# Tuning a nanobody against a Roadblock/LAMTOR2 domain

The target is a Roadblock/LAMTOR2 domain-containing protein from a Planctomycetota bacterium, and the binder is a 125-residue nanobody.

Target sequence: MDEILVQLNRVRGVGGSLLCSADGLPIATALREGADESRLAAAVASLVESASRMASMLQLGSVASTAATSDTGSILLLAAGNAYLVIVADPAANLALLQLEAKPFVERIAQRLSL

Starting nanobody: QVQLVETGGGLVQAGGSLRLSCAASGRTSSIAKVAWFRQAPGTEREFVALIIGGTFILYADSVKGRFVISRDNDKNMAYLQMNSLKSEDTAIYYCGASRKASLDLEDLEKDMDYWGQGTQVTVSS

Computed backbone of the complex, before any changes:
Amino acid sequence: MDEILVQLNRVRGVGGSLLCSADGLPIATALREGADESRLAAAVASLVESASRMASMLQLGSVASTAATSDTGSILLLAAGNAYLVIVADPAANLALLQLEAKPFVERIAQRLSL
Amino acid sequence: QVQLVETGGGLVQAGGSLRLSCAASGRTSSIAKVAWFRQAPGTEREFVALIIGGTFILYADSVKGRFVISRDNDKNMAYLQMNSLKSEDTAIYYCGASRKASLDLEDLEKDMDYWGQGTQVTVSS
């Protein structure tokens, strides 16, 4: 599982990646040294909860993706089976391109999790 | 240190149901992952089901739709509800637990840090 994340990290603009449960537990990790994976996973759980509540209130169905963008970087979050793929993006990264390039990785993860 | 004890095994007729329990004691707040495995005589121990946290669940194909894993963290309990039991389900059932949520799909058994002693399930025709 971690091997897929290591390969994803080779995509331009990716500064690290994490696969986590909806309630914020890290299932697989490929973060850069010094990263706090538990803090990132917990922050992601909060974002998933909020995005899911919004989707439910607006009758949008299940959340496929969400992002948080700042001047110092971005987090891109993609549903992958019953887990979430978290991409830590560099400040100059093009998130639309990253989401497109991440799609085969999301599909590989989802297939592995279907056993 | 964590200790796991399985209960709820027994003899049941094919088509029946049983609920297994796995009670955890000790430093249980560190448990991220709980799983059930089973072993029939003369076979390797095989994966049955796992739960990570409260939301991420996997089942072996042989039990999908018949077995339900669940967890009650307040009581430090994990459960395996086994429905529509078949003679092939006869085995010793073990619960395992780990402090890590990380998942090695190639060797789920080696992921477990703690093991119970097992409970016998026998399904008669």

Nothing here is measured in a laboratory: the structures are computed, and each effect is judged from the predicted interface. Numbering is sequential along each chain, with no antibody scheme applied.

In the starting design, CDR2 sets F56 against target I27, N82, A83 and L113, while I52 rests on target L25 and L58 on target L113 and L115. G54 and T55 hydrogen-bond to target D23, and the I57 backbone to target N82. In CDR3, the backbones of S102 and L103 pair with those of target P26 and I27, A101 touches target L25, and L105 lies against target M1 and R112. Framework residues F47 and K64 reach the target's C-terminus.

Each mutant is made from, and compared with, the best design so far, called the parent.

## 1. F56Y and L103I

This pair is predicted to be strongly deleterious. The parent's F56 sits among mostly nonpolar target residues, and its L103 lies on target I27. Tyrosine adds a hydroxyl and isoleucine branches next to the backbone. Either could spoil the fit, but the mutant has no reliable pose to show which.

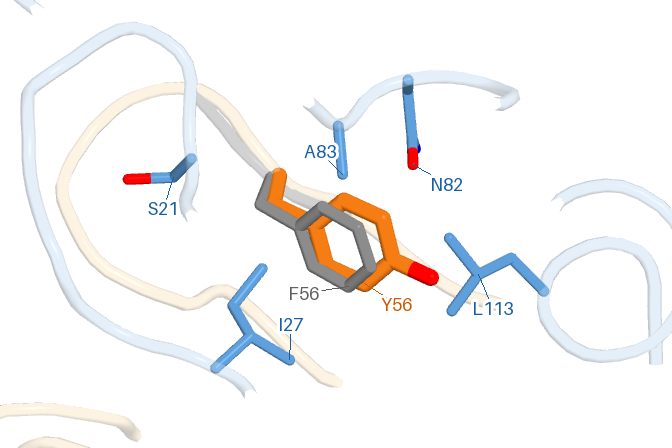
F56Y overlaid on the parent's pose near target I27, N82, A83 and L113, with the old side chain gray, the new one orange and target residues blue. Throughout, dashed lines are the polar contacts of just the one model drawn; the description keeps to bonds found in a majority of the models.

## 2. T55N and L105E

Together, these substitutions are predicted to destabilize the complex. N55 still touches target D23 but lacks threonine's hydrogen bond. E105 gains a salt bridge with target R112 and a hydrogen bond to the target M1 backbone, yet brings its negative charge close to target E3. The lost bond or that repulsion may outweigh the gains.

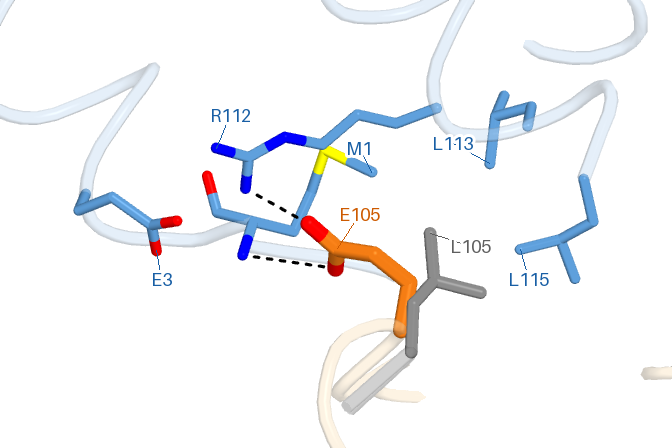
L105E with target M1, E3 and R112.

## 3. I52D and Y59K

A large destabilization is predicted, and the mutant cannot be placed with confidence. In the parent, Y59 only grazes target L115, whereas I52 rests on target L25. A carboxylate against that leucine, near the acidic target D23, is a plausible cause, though Y59K may contribute.

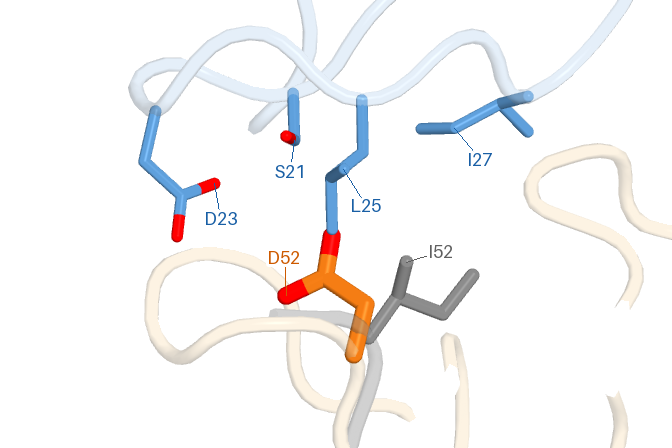
I52D overlaid on the parent's pose near target D23, L25 and I27.

## 4. S102K

S102K is predicted to be beneficial, and this mutant becomes the parent. Serine contributes a backbone hydrogen bond to target P26. The lysine model lacks that bond but forms a salt bridge with target D2, suggesting that a long, positive side chain can reach acidic groups that serine cannot.

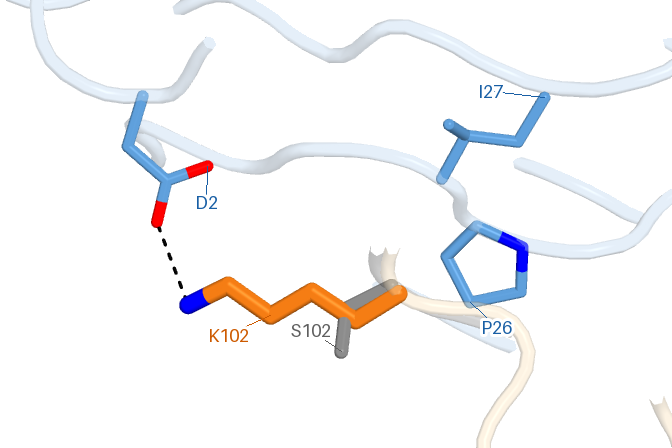
S102K with target D2, P26 and I27.

## 5. G53L

On its own, G53L is predicted to be strongly deleterious. Glycine makes only glancing contact with target D23 and L25, and the leucine mutant has no dependable pose. There may be no room for a large side chain, or the CDR2 turn may need glycine's backbone freedom.

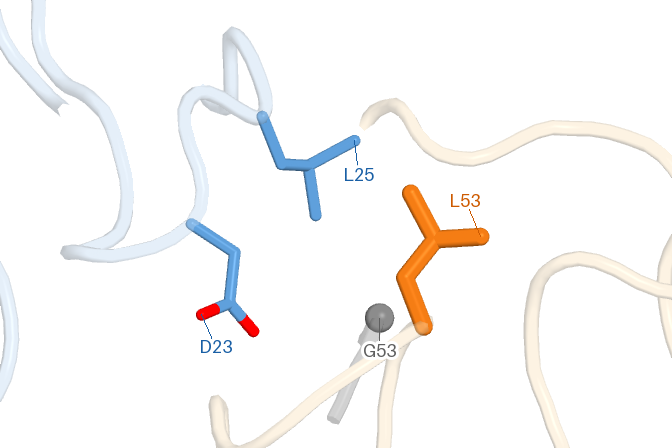
G53L with target D23 and L25.

## 6. L103V

Shortening this side chain is predicted to destabilize the complex. V103 keeps the backbone hydrogen bond to target I27 but loses leucine's packing against it. The nanobody's K102 now leans on that residue, apparently without making up the loss, so leucine's reach seems to matter.

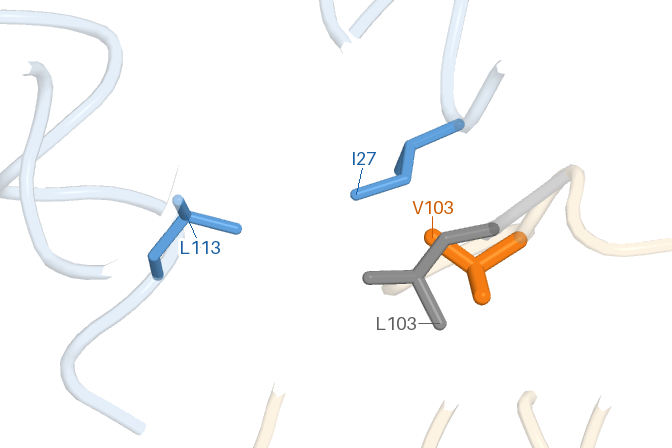
L103V with target I27 and L113.

## 7. L105S and E106W

The prediction for this mutant is deleterious. S105 gives up leucine's contacts with target M1 and R112. W106 lies against target E3 and R112 but cannot form glutamate's salt bridge with the arginine. Elsewhere, K102 loses its bridge to target D2, and I52 shifts from target L25 to I27. The cost cannot be assigned to one substitution.

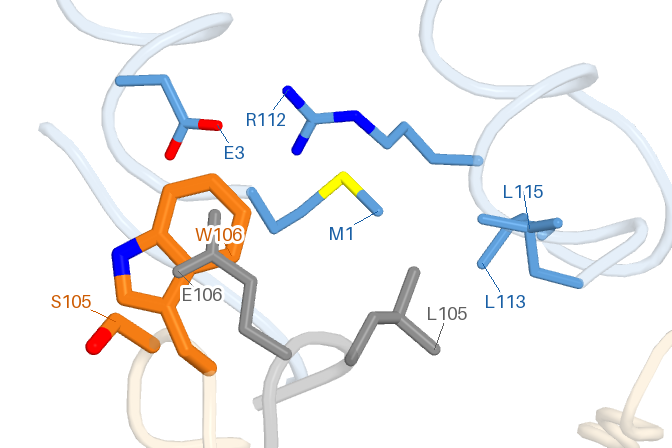
L105S and E106W with target M1, E3 and R112.

## 8. F56Y and L103G

These substitutions are predicted to destabilize the complex severely, leaving no trustworthy pose. Glycine removes the side chain that covers target I27, and even valine is unfavorable there. F56Y appears again, but since it is never tested alone, its own effect stays uncertain.

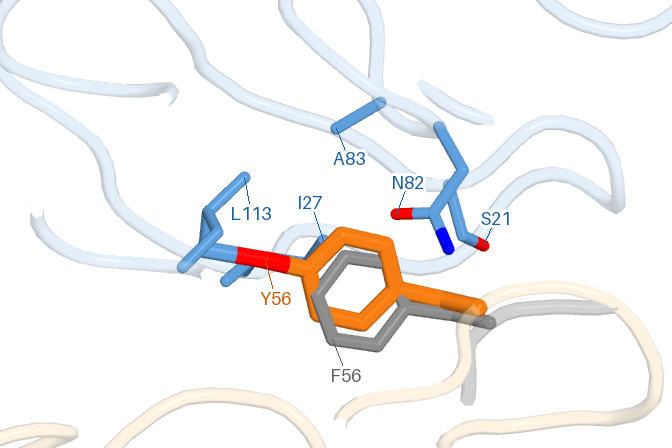
F56Y with target I27, N82, A83 and L113.

## 9. F56K and E106D

The combination is predicted to be highly deleterious, with no convincing placement on the target. Lysine would put a charge where the phenyl ring meets target I27, A83 and L113. Aspartate keeps glutamate's charge but may be too short to reach target R112. Both explanations rest on the parent's contacts.

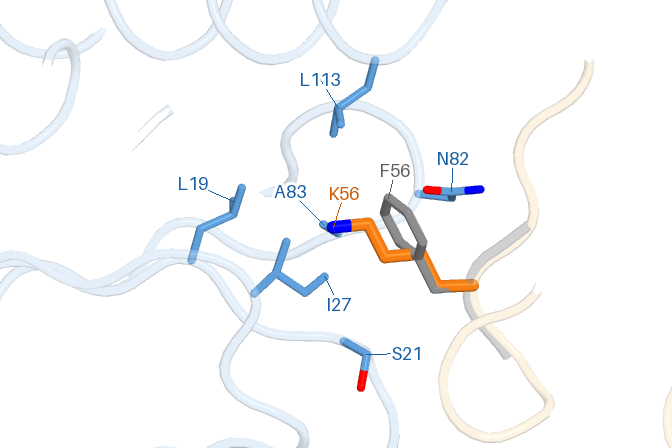
F56K overlaid on the parent's pose near target I27, N82, A83 and L113.

## 10. Y59T and L103E

Here the complex is predicted to be greatly destabilized. Y59 has only a marginal contact with target L115 to lose, while L103E swaps a nonpolar partner of target I27 for a charged one. That makes L103E the likelier cause, but the pose is too uncertain to confirm it.

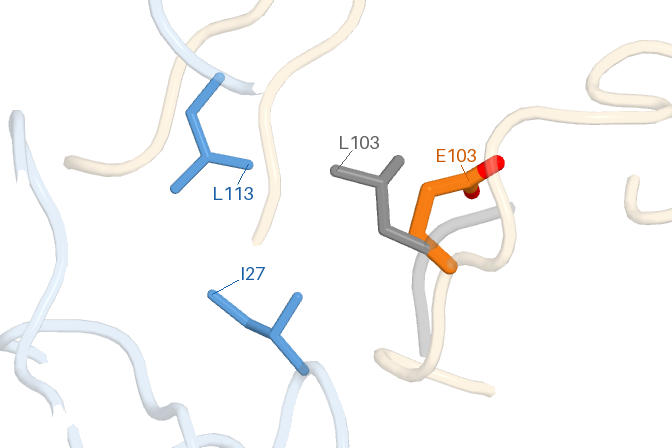
L103E with target I27 and L113.

## 11. F56V

F56V is predicted to be deleterious. Valine still meets target I27, N82 and L113, and touches target S21, but no longer reaches target A83. The neighboring I57 loses its backbone hydrogen bond to target N82, and I52 moves from target L25 to I27. The large ring probably both fills this site and holds CDR2 in position.

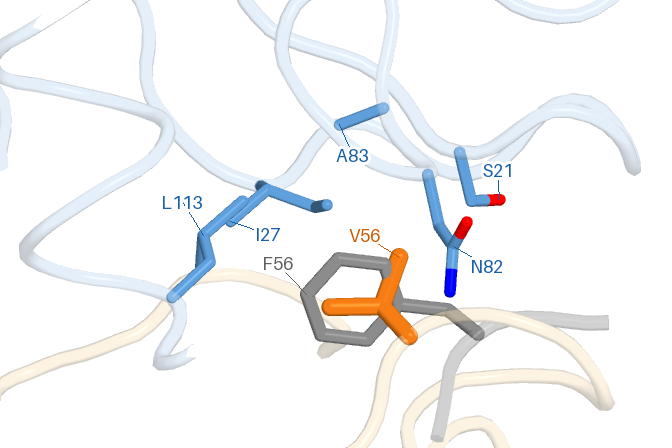
F56V with target S21, I27, N82, A83 and L113.

## 12. I52L and A101S

This pair is predicted to stabilize the complex, and both substitutions join S102K in the new parent. L52 spans target L25 and I27, where isoleucine contacts only L25. S101 keeps alanine's contact with target L25, and adds packing on target P26 and a hydrogen bond to its backbone.

K102 also settles against target I27 and trades its salt bridge with target D2 for one with target E37. Closer packing around this stretch may explain the gain, but neither substitution can be credited alone.

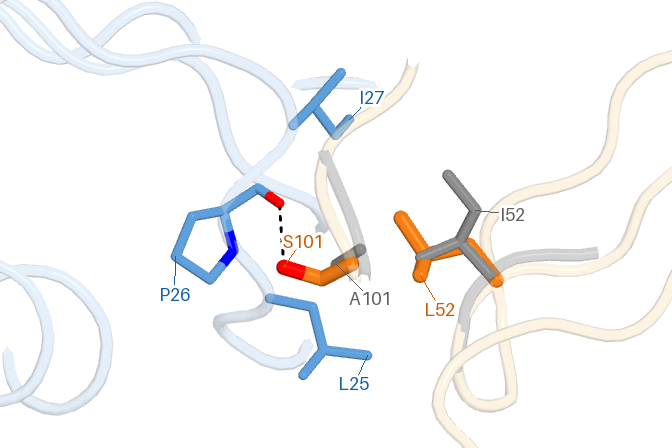
I52L and A101S with target L25, P26 and I27.

## 13. F56N and K102T

A strongly deleterious effect is predicted, with no credible pose. The parent's K102 runs along target P26, I27 and T29, hydrogen-bonds to T29 and forms the salt bridge with target E37. Threonine has neither the length nor the charge to do all this. Asparagine, meanwhile, replaces the ring at 56 with a small polar group, so either change could be costly.

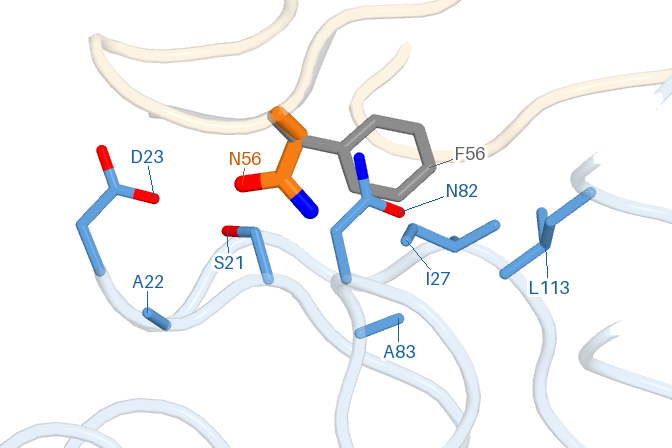
F56N overlaid on the parent's pose near target S21, I27, N82, A83 and L113.

## 14. L52Y

Tyrosine at 52 is predicted to destabilize the complex sharply. It keeps leucine's contacts with target L25 and I27 and adds a hydrogen bond to the target P26 backbone, while the nanobody's D61 picks up target L115. However, S101 loses both its packing and its hydrogen bond with target P26. The bulky ring seems to displace a neighbor, so a new bond need not be a net gain.

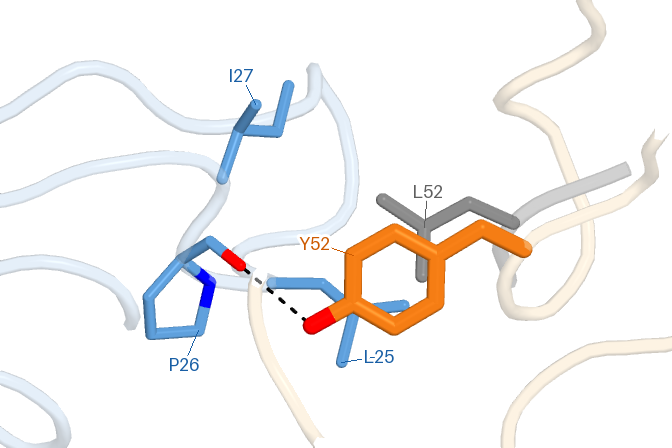
L52Y with target L25, P26 and I27.

## 15. G53L and F56M

This mutant is predicted to be strongly deleterious and has no reliable pose. G53L alone has a similarly large effect in an earlier parent and could account for the result. Little can therefore be learned about whether flexible methionine can replace the ring against target I27 and L113.

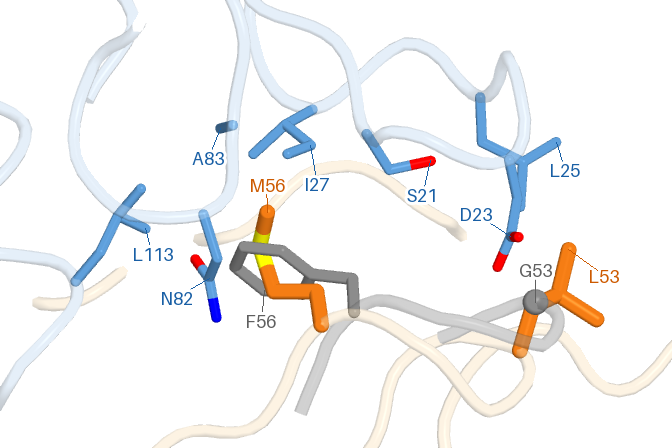
G53L and F56M with target D23, L25, I27, N82, A83 and L113.

## 16. L58M

L58M is predicted to be neutral and is not carried forward. Methionine lies against target L113 and L115 just as leucine does, suggesting that this patch accepts either nonpolar side chain.

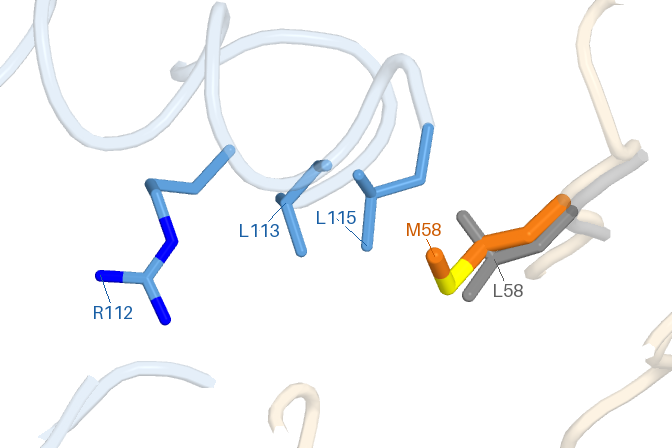
L58M with target L113 and L115.

## The resulting design

The best design carries I52L, A101S and S102K. Its interface is modelled with confidence and is predicted to be far more favorable than the starting one.

Final nanobody: QVQLVETGGGLVQAGGSLRLSCAASGRTSSIAKVAWFRQAPGTEREFVALILGGTFILYADSVKGRFVISRDNDKNMAYLQMNSLKSEDTAIYYCGASRKSKLDLEDLEKDMDYWGQGTQVTVSS

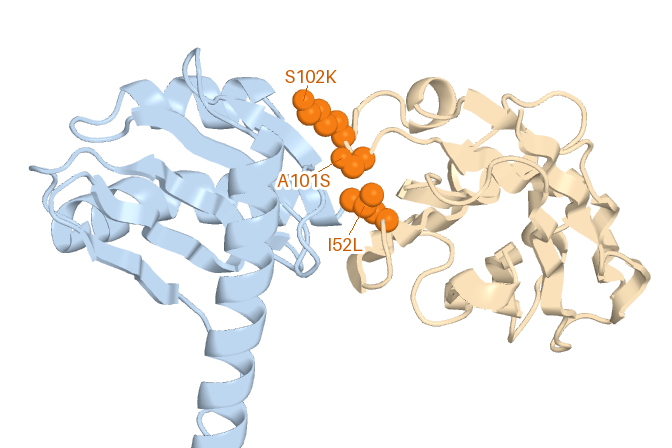
The whole final complex, with the target pale blue, the nanobody pale orange and side chains that differ from the start as orange spheres.

## What this target wants

The predictions favor nonpolar cover around target L25, I27 and L113. On the nanobody, that means phenylalanine at 56 and leucine at 103, where valine is worse in each case, along with leucine at 52 and either leucine or methionine at 58.

Around this core, they favor lysine at 102, within reach of an acidic target residue, and serine at 101, modelled together with L52, bonding to the target P26 backbone. The best design also keeps T55 on target D23, L105 and E106 on target R112, and backbone hydrogen bonds from G54, I57, K102 and L103, though these are not tested in isolation.

The predictions argue against bulk at 52 and 53, where tyrosine and leucine respectively are strongly deleterious, and against shrinking 56 or 103. Charged or polar replacements in the nonpolar core also look unfavorable, although that evidence comes only from double mutants.